The binder covers a mostly helical face of the target, with a few loop residues along one edge. The middle of this face is lined with small and greasy side chains, and around them sit polar groups, two lysines and two aspartates. The target is a SMODS-associated and fused to various effectors (SAVED) domain-containing protein from Ligilactobacillus, and the chain used here may be only one domain of it.

Target sequence: MERLKLGGVAGRHEIPEVVGFVLDKVEDPGNINKITADVIASLDKQDLSQGLDLYVTGLTSVTVAVIKYCFDNHIPLTCFHFDVITKTYIPQVVL

The binder is a nanobody, a single antibody domain that reaches its target mainly through three loops, CDR1, CDR2 and CDR3. Residues are numbered sequentially along each chain, not by an antibody scheme.

Starting binder sequence: QVQLQESGGGLVQAGGSLRLSCAASGNLASLGWVGWYRQAPGKEREFVAAIDNGGSAYYADSVKGRFTISRDNAKNTVYLQMNSLKPEDTAVYYCASVQFKYWGQGTQVTVSS

Here is the predicted structure of the unmutated complex.
């Protein structure tokens, strides 16, 4: 079984590697509590039994919420960061 | 193996308050995040609130300002204080660990107008 692959926040650019996004949109970037609650609600619906590959897109606050969720709940996590020079996603093993 | 058991539900008039308890049979701290969820008849289960090991709490918009989640690791218990209750809060309330690995049987909350 492969790890679930999700982008952070949906946007204009497709990420062929992912099967979905943690959040479809963020209406108020300053509402950190709502962003965190929405991330929890989203990830609670996913099968994370094999861990998560997060393709970092959108707001840093979404990424932070995902990291904290995975850390506190013992879920293996690798973050993938887009490198504009090479045009590839670079892995960062977090958990 | 950890079991979670909800209690404290009941019938209350609109504007009233209830306190739900979620007792863990094992070490609560080992569960990570614990949340409260609710399901009304004919509706999908919805997220209500969650609390992490450090005590930080997060709420759905529909309950923010009215509900307070807390945890007492010494008593292996998570609480949901529900104030200013509305008829739309009527549901079966469940506590659950992340990914619903452990979850309880639920406690009924009914808010009469």
């Amino acid at each position: 079984m492969e790890r679930l692959k999700l982008g952070g926040v949906a946007g204009r650019h497709e990420i062929p590697e992912v099967v979905g996004f943690v959040l479809d949109k963020v209406e108020d970037p300053g509402n950190i509590n709502k962003i965190t609650a929405d991330v929890i609600a989203s990830l609670d619906k996913q099968d994370l039994s094999q861990g998560l590959d997060l393709y970092v897109t959108g707001l840093t606050s979404v990424t932070v919420a995902v990291i904290k969720y995975c850390f506190d709940n013992h879920i293996p996590l690798t973050c993938f960061h887009f490198d504009v020079i090479t045009k590839t996603y670079i892995p960062q093993v977090v958990l | 193996q950890v079991q979670l058991q909800e209690s404290g539900g009941g019938l209350v008039q609109a504007g009233g308050s209830l306190r739900l308890s979620c007792a863990a049979s094992g070490n609560l701290a080992s569960l990570g995040w614990v949340g409260w969820y609710r399901q009304a008849p004919g509706k999908e289960r919805e997220f209500v609130a969650a609390i992490d090991n450090g005590g930080s709490a997060y709420y759905a918009d529909s309950v923010k300002g009215r509900f307070t989640i807390s945890r007492d690791n010494a008593k292996n218990t998570v609480y949901l204080q529900m104030n200013s209750l509305k008829p739309e809060d009527t549901a079966v309330y469940y506590c659950a660990s992340v990914q619903f690995k452990y979850w309880g049987q639920g406690t009924q909350v009914t808010v009469s107008s």

Structures and outcomes alike were computed: each result is a predicted change in binding, and nothing was measured in the laboratory.

In the starting model, binder Trp33 in CDR1 lay across target Ile40, Lys68, Tyr69, Asp72 and Asn73. In CDR2, binder Tyr58 covered target Thr36 and Ile40, while binder Asp52 formed a salt bridge with target Lys68, despite having the like-charged target Asp72 nearby. In CDR3, the side chain of binder Gln99 hydrogen-bonded to the backbone of target Leu43 and Leu48 and also to target Tyr69. The framework helped too: binder Tyr37 hydrogen-bonded to target Asp44, binder Phe47 rested on target Ala37, Ile40 and Ala41, and binder Asp61 paired with target Lys34. Each variant below was built on the template, meaning the best design up to that point.

Taken on its own, the G32Y + Y58N + F100L variant was predicted to bind the target less tightly than the template. In the template, binder Gly32 in CDR1 only grazed target Asp72 and Asn73, and binder Phe100 in CDR3 only grazed target Asp44. Binder Tyr58 did more, with its ring against target Thr36 and Ile40. The model gave no dependable placement for the variant, so its new contacts could not be read. One likely contributor was Y58N, which put a smaller, more polar side chain where an aromatic ring had met a greasy patch. The three mutations were not separated, and the template stayed as it was.

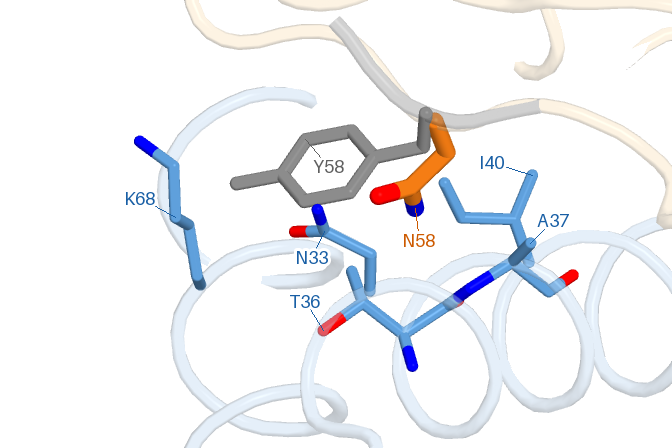
Close-up of Y58N laid onto the earlier design's pose, with the old side chain in gray, the new one in orange and target residues Asn33, Thr36, Ala37, Ile40 and Lys68 in blue. Only one of the repeated predictions is pictured each time, with dashes for its possible hydrogen bonds; the text goes by what most predictions agree on, which may be fewer bonds.

Against the target, the W33Y + V98P variant was predicted to perform far better than the template. Binder Trp33 had packed broadly, with a hydrogen bond to target Asp72 and another from its backbone to target Asn73. Binder Tyr33 kept its packing on target Ile40, Tyr69 and Asn73, gave up Lys68 and Asp72, and hydrogen-bonded to target Asp44 instead. In CDR3, binder Val98 had touched target Tyr69 and Asn73, whereas Pro98 rested on target Asp44. Neighboring residues gained as well: binder Gln99 now packed on target Tyr69 and Ile75, and binder Phe100 on target Asn73. Tyrosine is smaller than tryptophan, which may have given CDR3 room to settle, but the two mutations arrived together and neither could be credited alone. This variant became the new template.

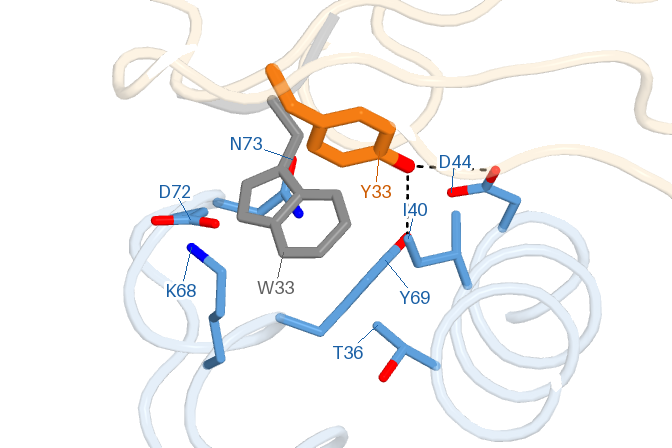
Close-up of W33Y, with target residues Thr36, Ile40, Asp44, Lys68, Tyr69, Asp72 and Asn73.

G32A + S56N: binding was predicted to hold steady versus the template. Binder Gly32 had only brushed target Asp72, and Ala32 packed against it. Binder residue 56, in CDR2, had no lasting contact with the target either as serine or as asparagine. The methyl group added at position 32 is small, which probably explains why so little changed. The template was kept.

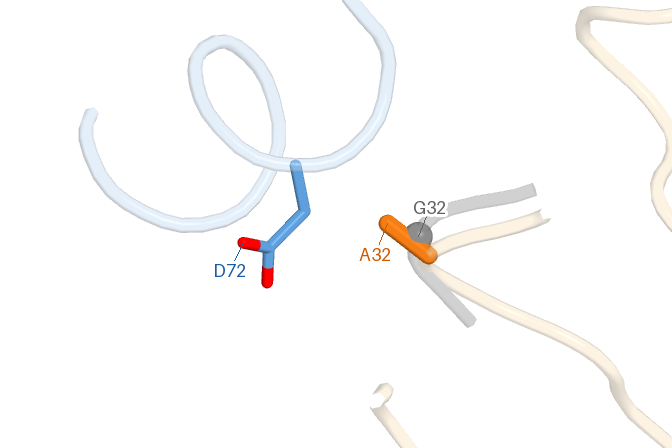
Close-up of G32A, with target residue Asp72.

Regarding the target, the L31S + S97D variant was predicted to be a far worse binder than the template. Both positions sat at the margin of the interface: binder Leu31 in CDR1 grazed target Asp72 and Asn73, and binder Ser97 in CDR3 grazed target Asn73. With the mutations, the modelled complex lost its reliable arrangement. Asp97 brought a negative charge close to Asn73, whose neighbor in the target chain, Asp72, is also negative, so repulsion may have played a part. How much L31S added is unknown. The template did not change.

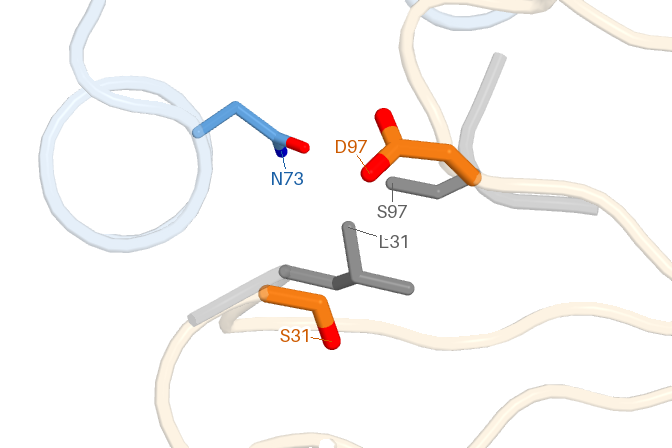
Close-up of L31S and S97D laid onto the earlier design's pose, with target residue Asn73.

Taken on its own, the Y59M + Q99Y variant was predicted to bind the target far less tightly than the template. Binder Tyr59 in CDR2 made only a glancing contact with target Ala37. Binder Gln99 was much busier: its side chain hydrogen-bonded to the backbone of target Leu43 and Gln46 and to target Tyr69, and it packed on target Leu48, Tyr69, Asn73 and Ile75. None of this could be traced in the variant, for which no trustworthy pose emerged. Tyrosine is bulkier than glutamine and lacks its amide, so it was probably a poor stand-in. The template was retained.

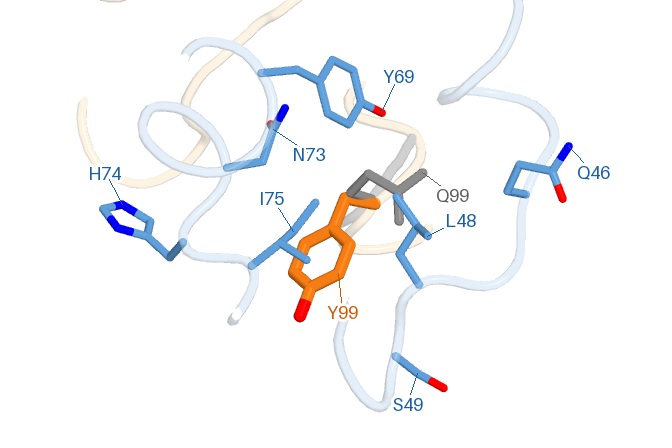
Close-up of Q99Y, with target residues Gln46, Leu48, Ser49, Tyr69, Asn73, His74 and Ile75.

Against the target, the Y33H + A50I + P98Q variant was predicted to perform far worse than the template. Before the change, binder Tyr33 packed on target Ile40, Tyr69 and Asn73 and hydrogen-bonded to target Asp44, binder Ala50 in CDR2 sat on target Ile40, and binder Pro98 lay on target Asp44. All three contacts became uncertain in the variant. Isoleucine is considerably larger than alanine and may have crowded the space beside Ile40, though the other two mutations could equally have done the damage. The template carried on unchanged.

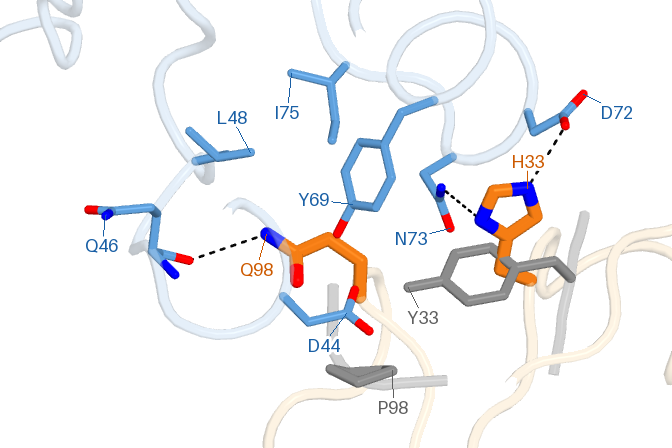
Close-up of Y33H and P98Q, with target residues Asp44, Gln46, Leu48, Tyr69, Asp72, Asn73 and Ile75.

L31F + P98R + F100L: binding was predicted to deteriorate greatly versus the template. Binder Leu31 had brushed target Asp72 and Asn73, Pro98 had rested on target Asp44, and Phe100 had packed on target Asn73 and His74. The variant's pose was too uncertain to show what replaced them. By charge alone, an arginine near target Asp44 might look attractive, so the contacts do not explain this result. The template remained in place.

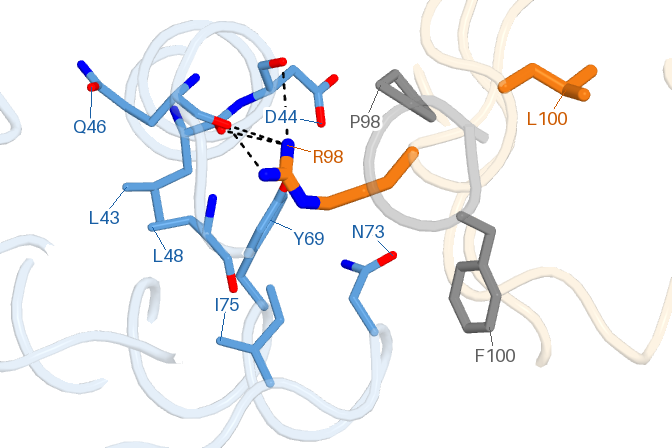
Close-up of P98R and F100L, with target residues Leu43, Asp44, Gln46, Leu48, Tyr69, Asn73 and Ile75.

Regarding the target, the A50V + Y58G variant was predicted to be a far worse binder than the template. Binder Tyr58 had covered target Thr36, Ala37 and Ile40, next to the contact between binder Ala50 and target Ile40. Glycine has no side chain with which to cover that patch, and this loss probably weighed heavily. A50V added bulk nearby and may have contributed. The model could not place the variant with confidence, and the template stood.

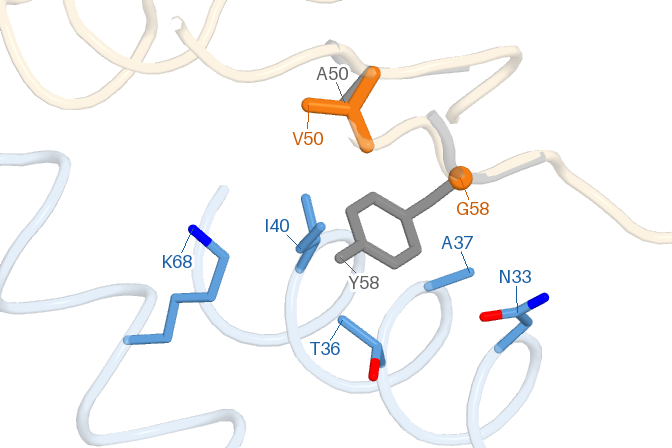
Close-up of Y58G and A50V laid onto the earlier design's pose, with target residues Asn33, Thr36, Ala37, Ile40 and Lys68.

Taken on its own, the Y33L + Y58R variant was predicted to bind the target far less tightly than the template. Two tyrosines went at once: binder Tyr33, with its packing on target Ile40, Tyr69 and Asn73 and its hydrogen bond to target Asp44, and binder Tyr58, with its cover over target Thr36, Ala37 and Ile40. The new contacts could not be resolved. Arginine is charged, and probably suited the greasy part of that patch less well than an aromatic ring. Since the mutations came as a pair, the result did not judge Leu33 by itself. The template was not replaced.

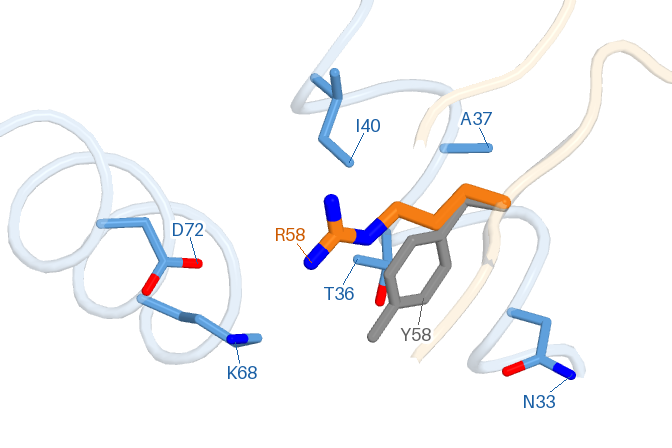
Close-up of Y58R laid onto the earlier design's pose, with target residues Asn33, Thr36, Ala37, Ile40, Lys68 and Asp72.

Against the target, the L31T + S97N + F100N variant was predicted to perform worse than the template. Here the contacts could be followed. Binder Thr31 still grazed target Asp72 and Asn73, as leucine had, and binder Asn97 gained a hydrogen bond to target Asn73. Binder Asn100, however, only skimmed Asn73 and no longer packed on target His74, as Phe100 had. Losing that large aromatic side chain probably cost more than the new hydrogen bond returned. The template was left alone.

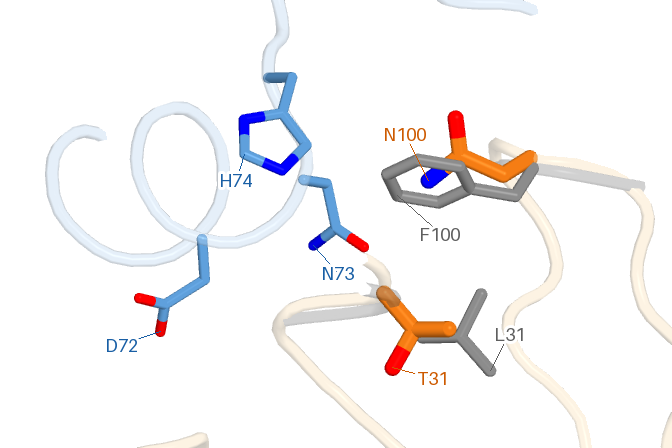
Close-up of F100N and L31T, with target residues Asp72, Asn73 and His74.

L31G + Y59P + Q99E: binding was predicted to deteriorate greatly versus the template. Binder Leu31 and Tyr59 were light contributors, touching the edges of target Asp72 and Asn73 and of target Ala37. Binder Gln99 was the anchor of CDR3, and its contacts could no longer be established. Glutamate is close to glutamine in size but carries a negative charge in place of the amide, which may have spoiled the hydrogen bonding. Glycine and proline may also have disturbed their loops, so the blame stayed shared. The template went forward as before.

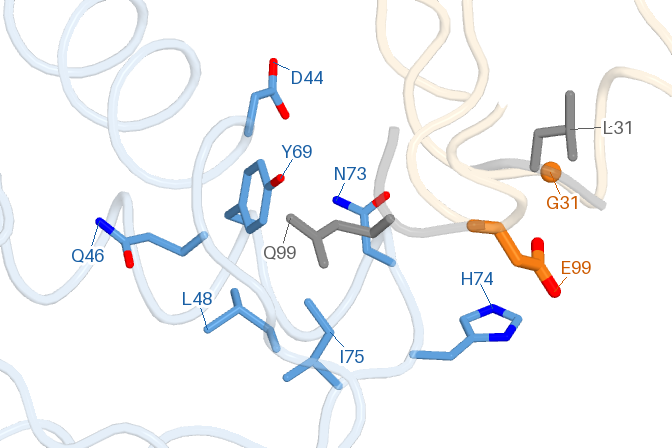
Close-up of Q99E and L31G laid onto the earlier design's pose, with target residues Asp44, Gln46, Leu48, Tyr69, Asn73, His74 and Ile75.

Regarding the target, the G32I + Q99H variant was predicted to be a far worse binder than the template. Binder Gly32 had barely reached target Asp72, while Gln99 held the backbone of target Leu43 and Gln46 and the side chain of target Tyr69. The prediction offered no firm view of either new residue. Histidine can form hydrogen bonds, but it has a ring where glutamine has a flexible amide, and it probably could not reproduce the same set. The bulkier Ile32 may have mattered too. The template held its place.

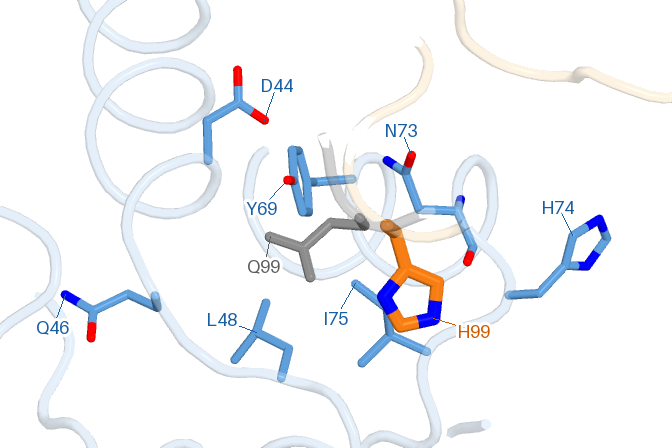
Close-up of Q99H, with target residues Asp44, Gln46, Leu48, Tyr69, Asn73, His74 and Ile75.

Taken on its own, the Y59F + P98A variant was predicted to bind the target far less tightly than the template. Binder Phe59 touched target Ala37 as lightly as tyrosine had. The visible changes were in CDR3: binder Ala98 packed on target Asn73 instead of Asp44, and neighboring Gln99 gained a hydrogen bond to the backbone of target Leu48 but lost its packing on target Tyr69, Asn73 and Ile75. Alanine is smaller than proline and may have held this part of the loop less firmly. The template was unaltered.

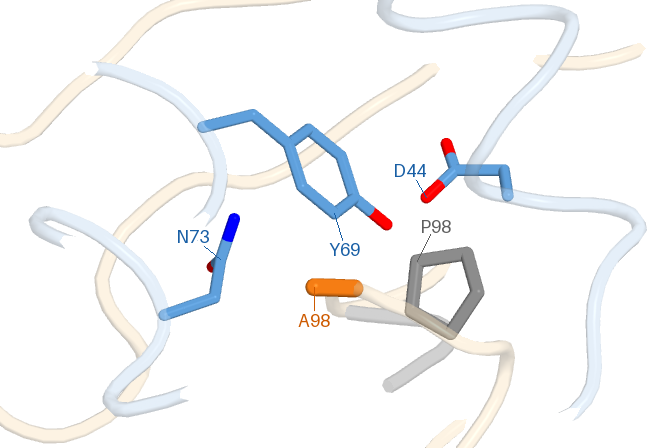
Close-up of P98A, with target residues Asp44, Tyr69 and Asn73.

Against the target, the Y33A + Y58L variant was predicted to perform far worse than the template. Ala33 was much smaller than the tyrosine that had packed on target Ile40, Tyr69 and Asn73. Leu58 remained greasy but lacked the ring that had covered target Thr36, Ala37 and Ile40. Together the mutations removed two aromatic side chains, a likely reason for the loss, although no clear pose showed the new arrangement. The template was kept.

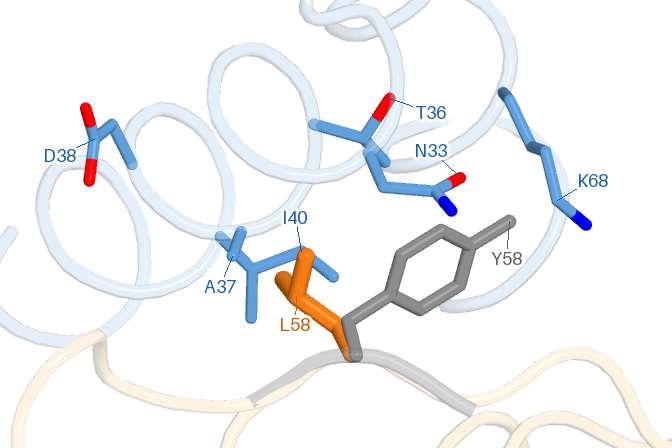
Close-up of Y58L laid onto the earlier design's pose, with target residues Asn33, Thr36, Ala37, Asp38, Ile40 and Lys68.

S30L + D52G + Y58L: binding was predicted to deteriorate greatly versus the template. Binder Ser30 in CDR1 had only skimmed target His74. Binder Asp52 had the salt bridge with target Lys68, and Tyr58 its usual cover over target Thr36, Ala37 and Ile40. Glycine cannot form a salt bridge, so D52G probably hurt, even though it also removed a negative charge from the vicinity of target Asp72. Y58L was a second suspect, and the uncertain pose could not separate them. The template persisted.

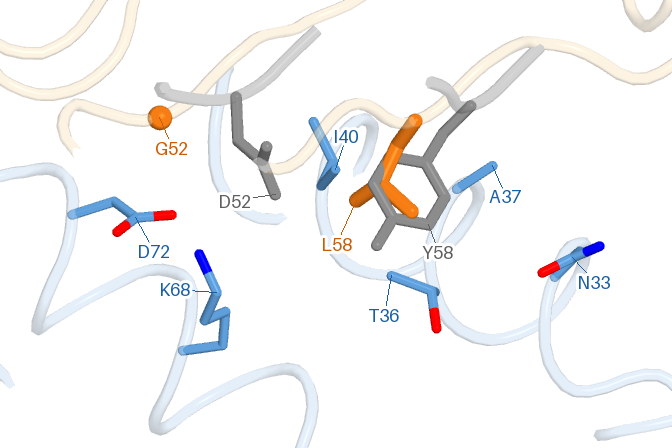
Close-up of Y58L and D52G, with target residues Asn33, Thr36, Ala37, Ile40, Lys68 and Asp72.

Regarding the target, the L31Y + Y33K + F100Y variant was predicted to be a far worse binder than the template. Lys33 replaced the tyrosine that had packed on target Ile40, Tyr69 and Asn73, Tyr31 replaced a leucine at the rim, and Tyr100 replaced the phenylalanine on target Asn73 and His74. The variant did not settle into a believable pose. A charged lysine beside greasy Ile40 was probably unfavorable, but the other two mutations were not cleared. The template stayed in force.

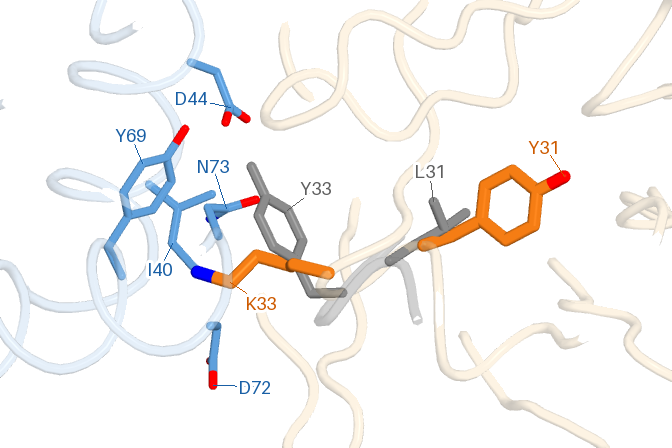
Close-up of Y33K and L31Y laid onto the earlier design's pose, with target residues Ile40, Asp44, Tyr69, Asp72 and Asn73.

Taken on its own, the L31I + P98V variant was predicted to bind the target as tightly as the template. Binder Ile31 still grazed target Asp72, though no longer Asn73, and Val98 packed on target Asp44 just as proline had. Valine and proline are both compact and nonpolar, which probably made the exchange easy. Valine was also the starting residue at position 98, a hint that W33Y had done more than V98P in the earlier gain. The template was not changed.

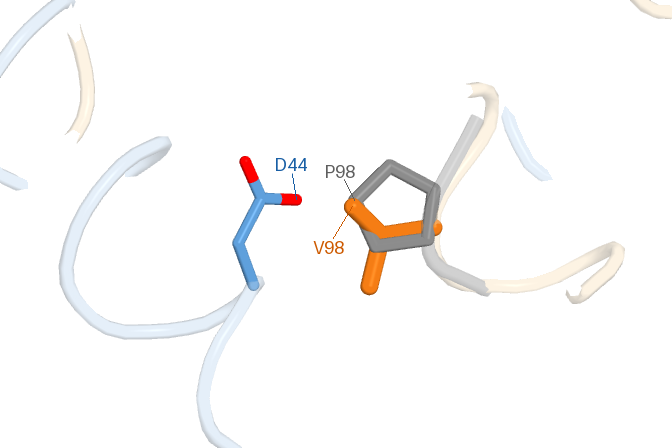
Close-up of P98V, with target residue Asp44.

Against the target, the G32A + Y33L + S56N variant was predicted to perform far better than the template. Binder Ala32 packed on target Asp72, and Asn56 again had no lasting contact. Binder Leu33 packed on target Ile40, Tyr69 and Asp72, giving up tyrosine's hydrogen bond to target Asp44 and its packing on Asn73. Because G32A + S56N had held steady without Y33L, the gain pointed to the leucine. Its greasy side chain probably suited Ile40 well enough to outweigh the lost hydrogen bond. It also made Y58R the likelier culprit in the earlier Y33L + Y58R variant. This design became the new template.

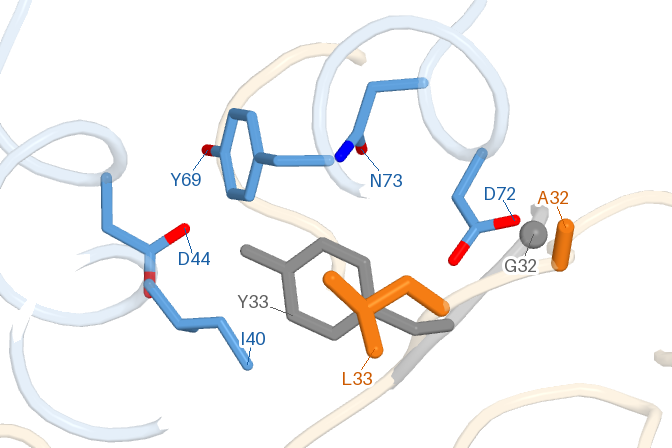
Close-up of Y33L and G32A, with target residues Ile40, Asp44, Tyr69, Asp72 and Asn73.

L33V + Y58T: binding was predicted to deteriorate greatly versus the template. Binder Leu33 had packed on target Ile40, Tyr69 and Asp72, and Tyr58 on target Thr36, Ala37 and Ile40. Both replacements were smaller, so each probably covered less of the target, though no secure pose confirmed it. The effect could not be divided between them, and the template remained the G32A + Y33L + S56N design.

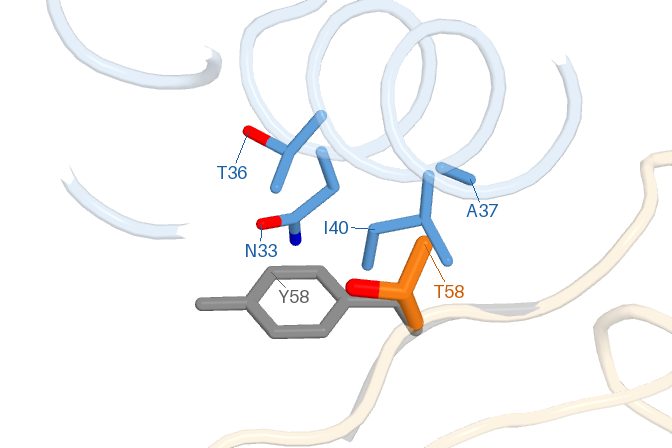
Close-up of Y58T laid onto the earlier design's pose, with target residues Asn33, Thr36, Ala37 and Ile40.

That design was the best overall, and it was predicted to bind far better than the starting binder. It differed from the start by G32A, W33L, S56N and V98P.

Final binder sequence: QVQLQESGGGLVQAGGSLRLSCAASGNLASLALVGWYRQAPGKEREFVAAIDNGGNAYYADSVKGRFTISRDNAKNTVYLQMNSLKPEDTAVYYCASPQFKYWGQGTQVTVSS

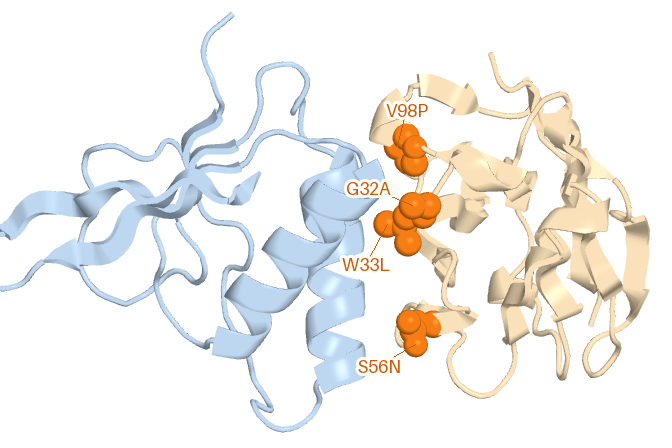
The whole final complex, with the target in pale blue, the binder in pale orange and the side chains that differ from the start shown as orange spheres.

The predictions favored a binder that meets the greasy center of this target with well-fitted side chains and its rim with specific polar ones. At binder position 33, over target Ile40 and Tyr69, leucine had the best support. Tyrosine had done better than tryptophan, though alongside V98P, while histidine, alanine, lysine and valine appeared only in losing combinations. At position 58, over target Thr36, Ala37 and Ile40, tyrosine was worth keeping: every variant that replaced it lost, although always with other mutations present. Position 99 favored glutamine, whose amide served the backbone of target Leu43 and Gln46, since tyrosine, glutamate and histidine all came with large predicted losses. Position 98 accepted proline or valine, and variants with alanine, glutamine or arginine there fared badly. Phenylalanine at 100 was also best left alone, with the same caution about shared blame.

Among the charged contacts, Asp52 facing target Lys68 appeared useful from one combined variant, while Asp61 facing target Lys34 was never varied. A small alanine at position 50 looked prudent beside Ile40. Position 32 tolerated alanine, position 56 tolerated asparagine, and position 31 tolerated isoleucine. What the predictions advised against was extra negative charge at position 97, near target Asn73 and Asp72, and trading the tyrosine at 58 or the glutamine at 99 for a residue that merely resembles it in size or greasiness.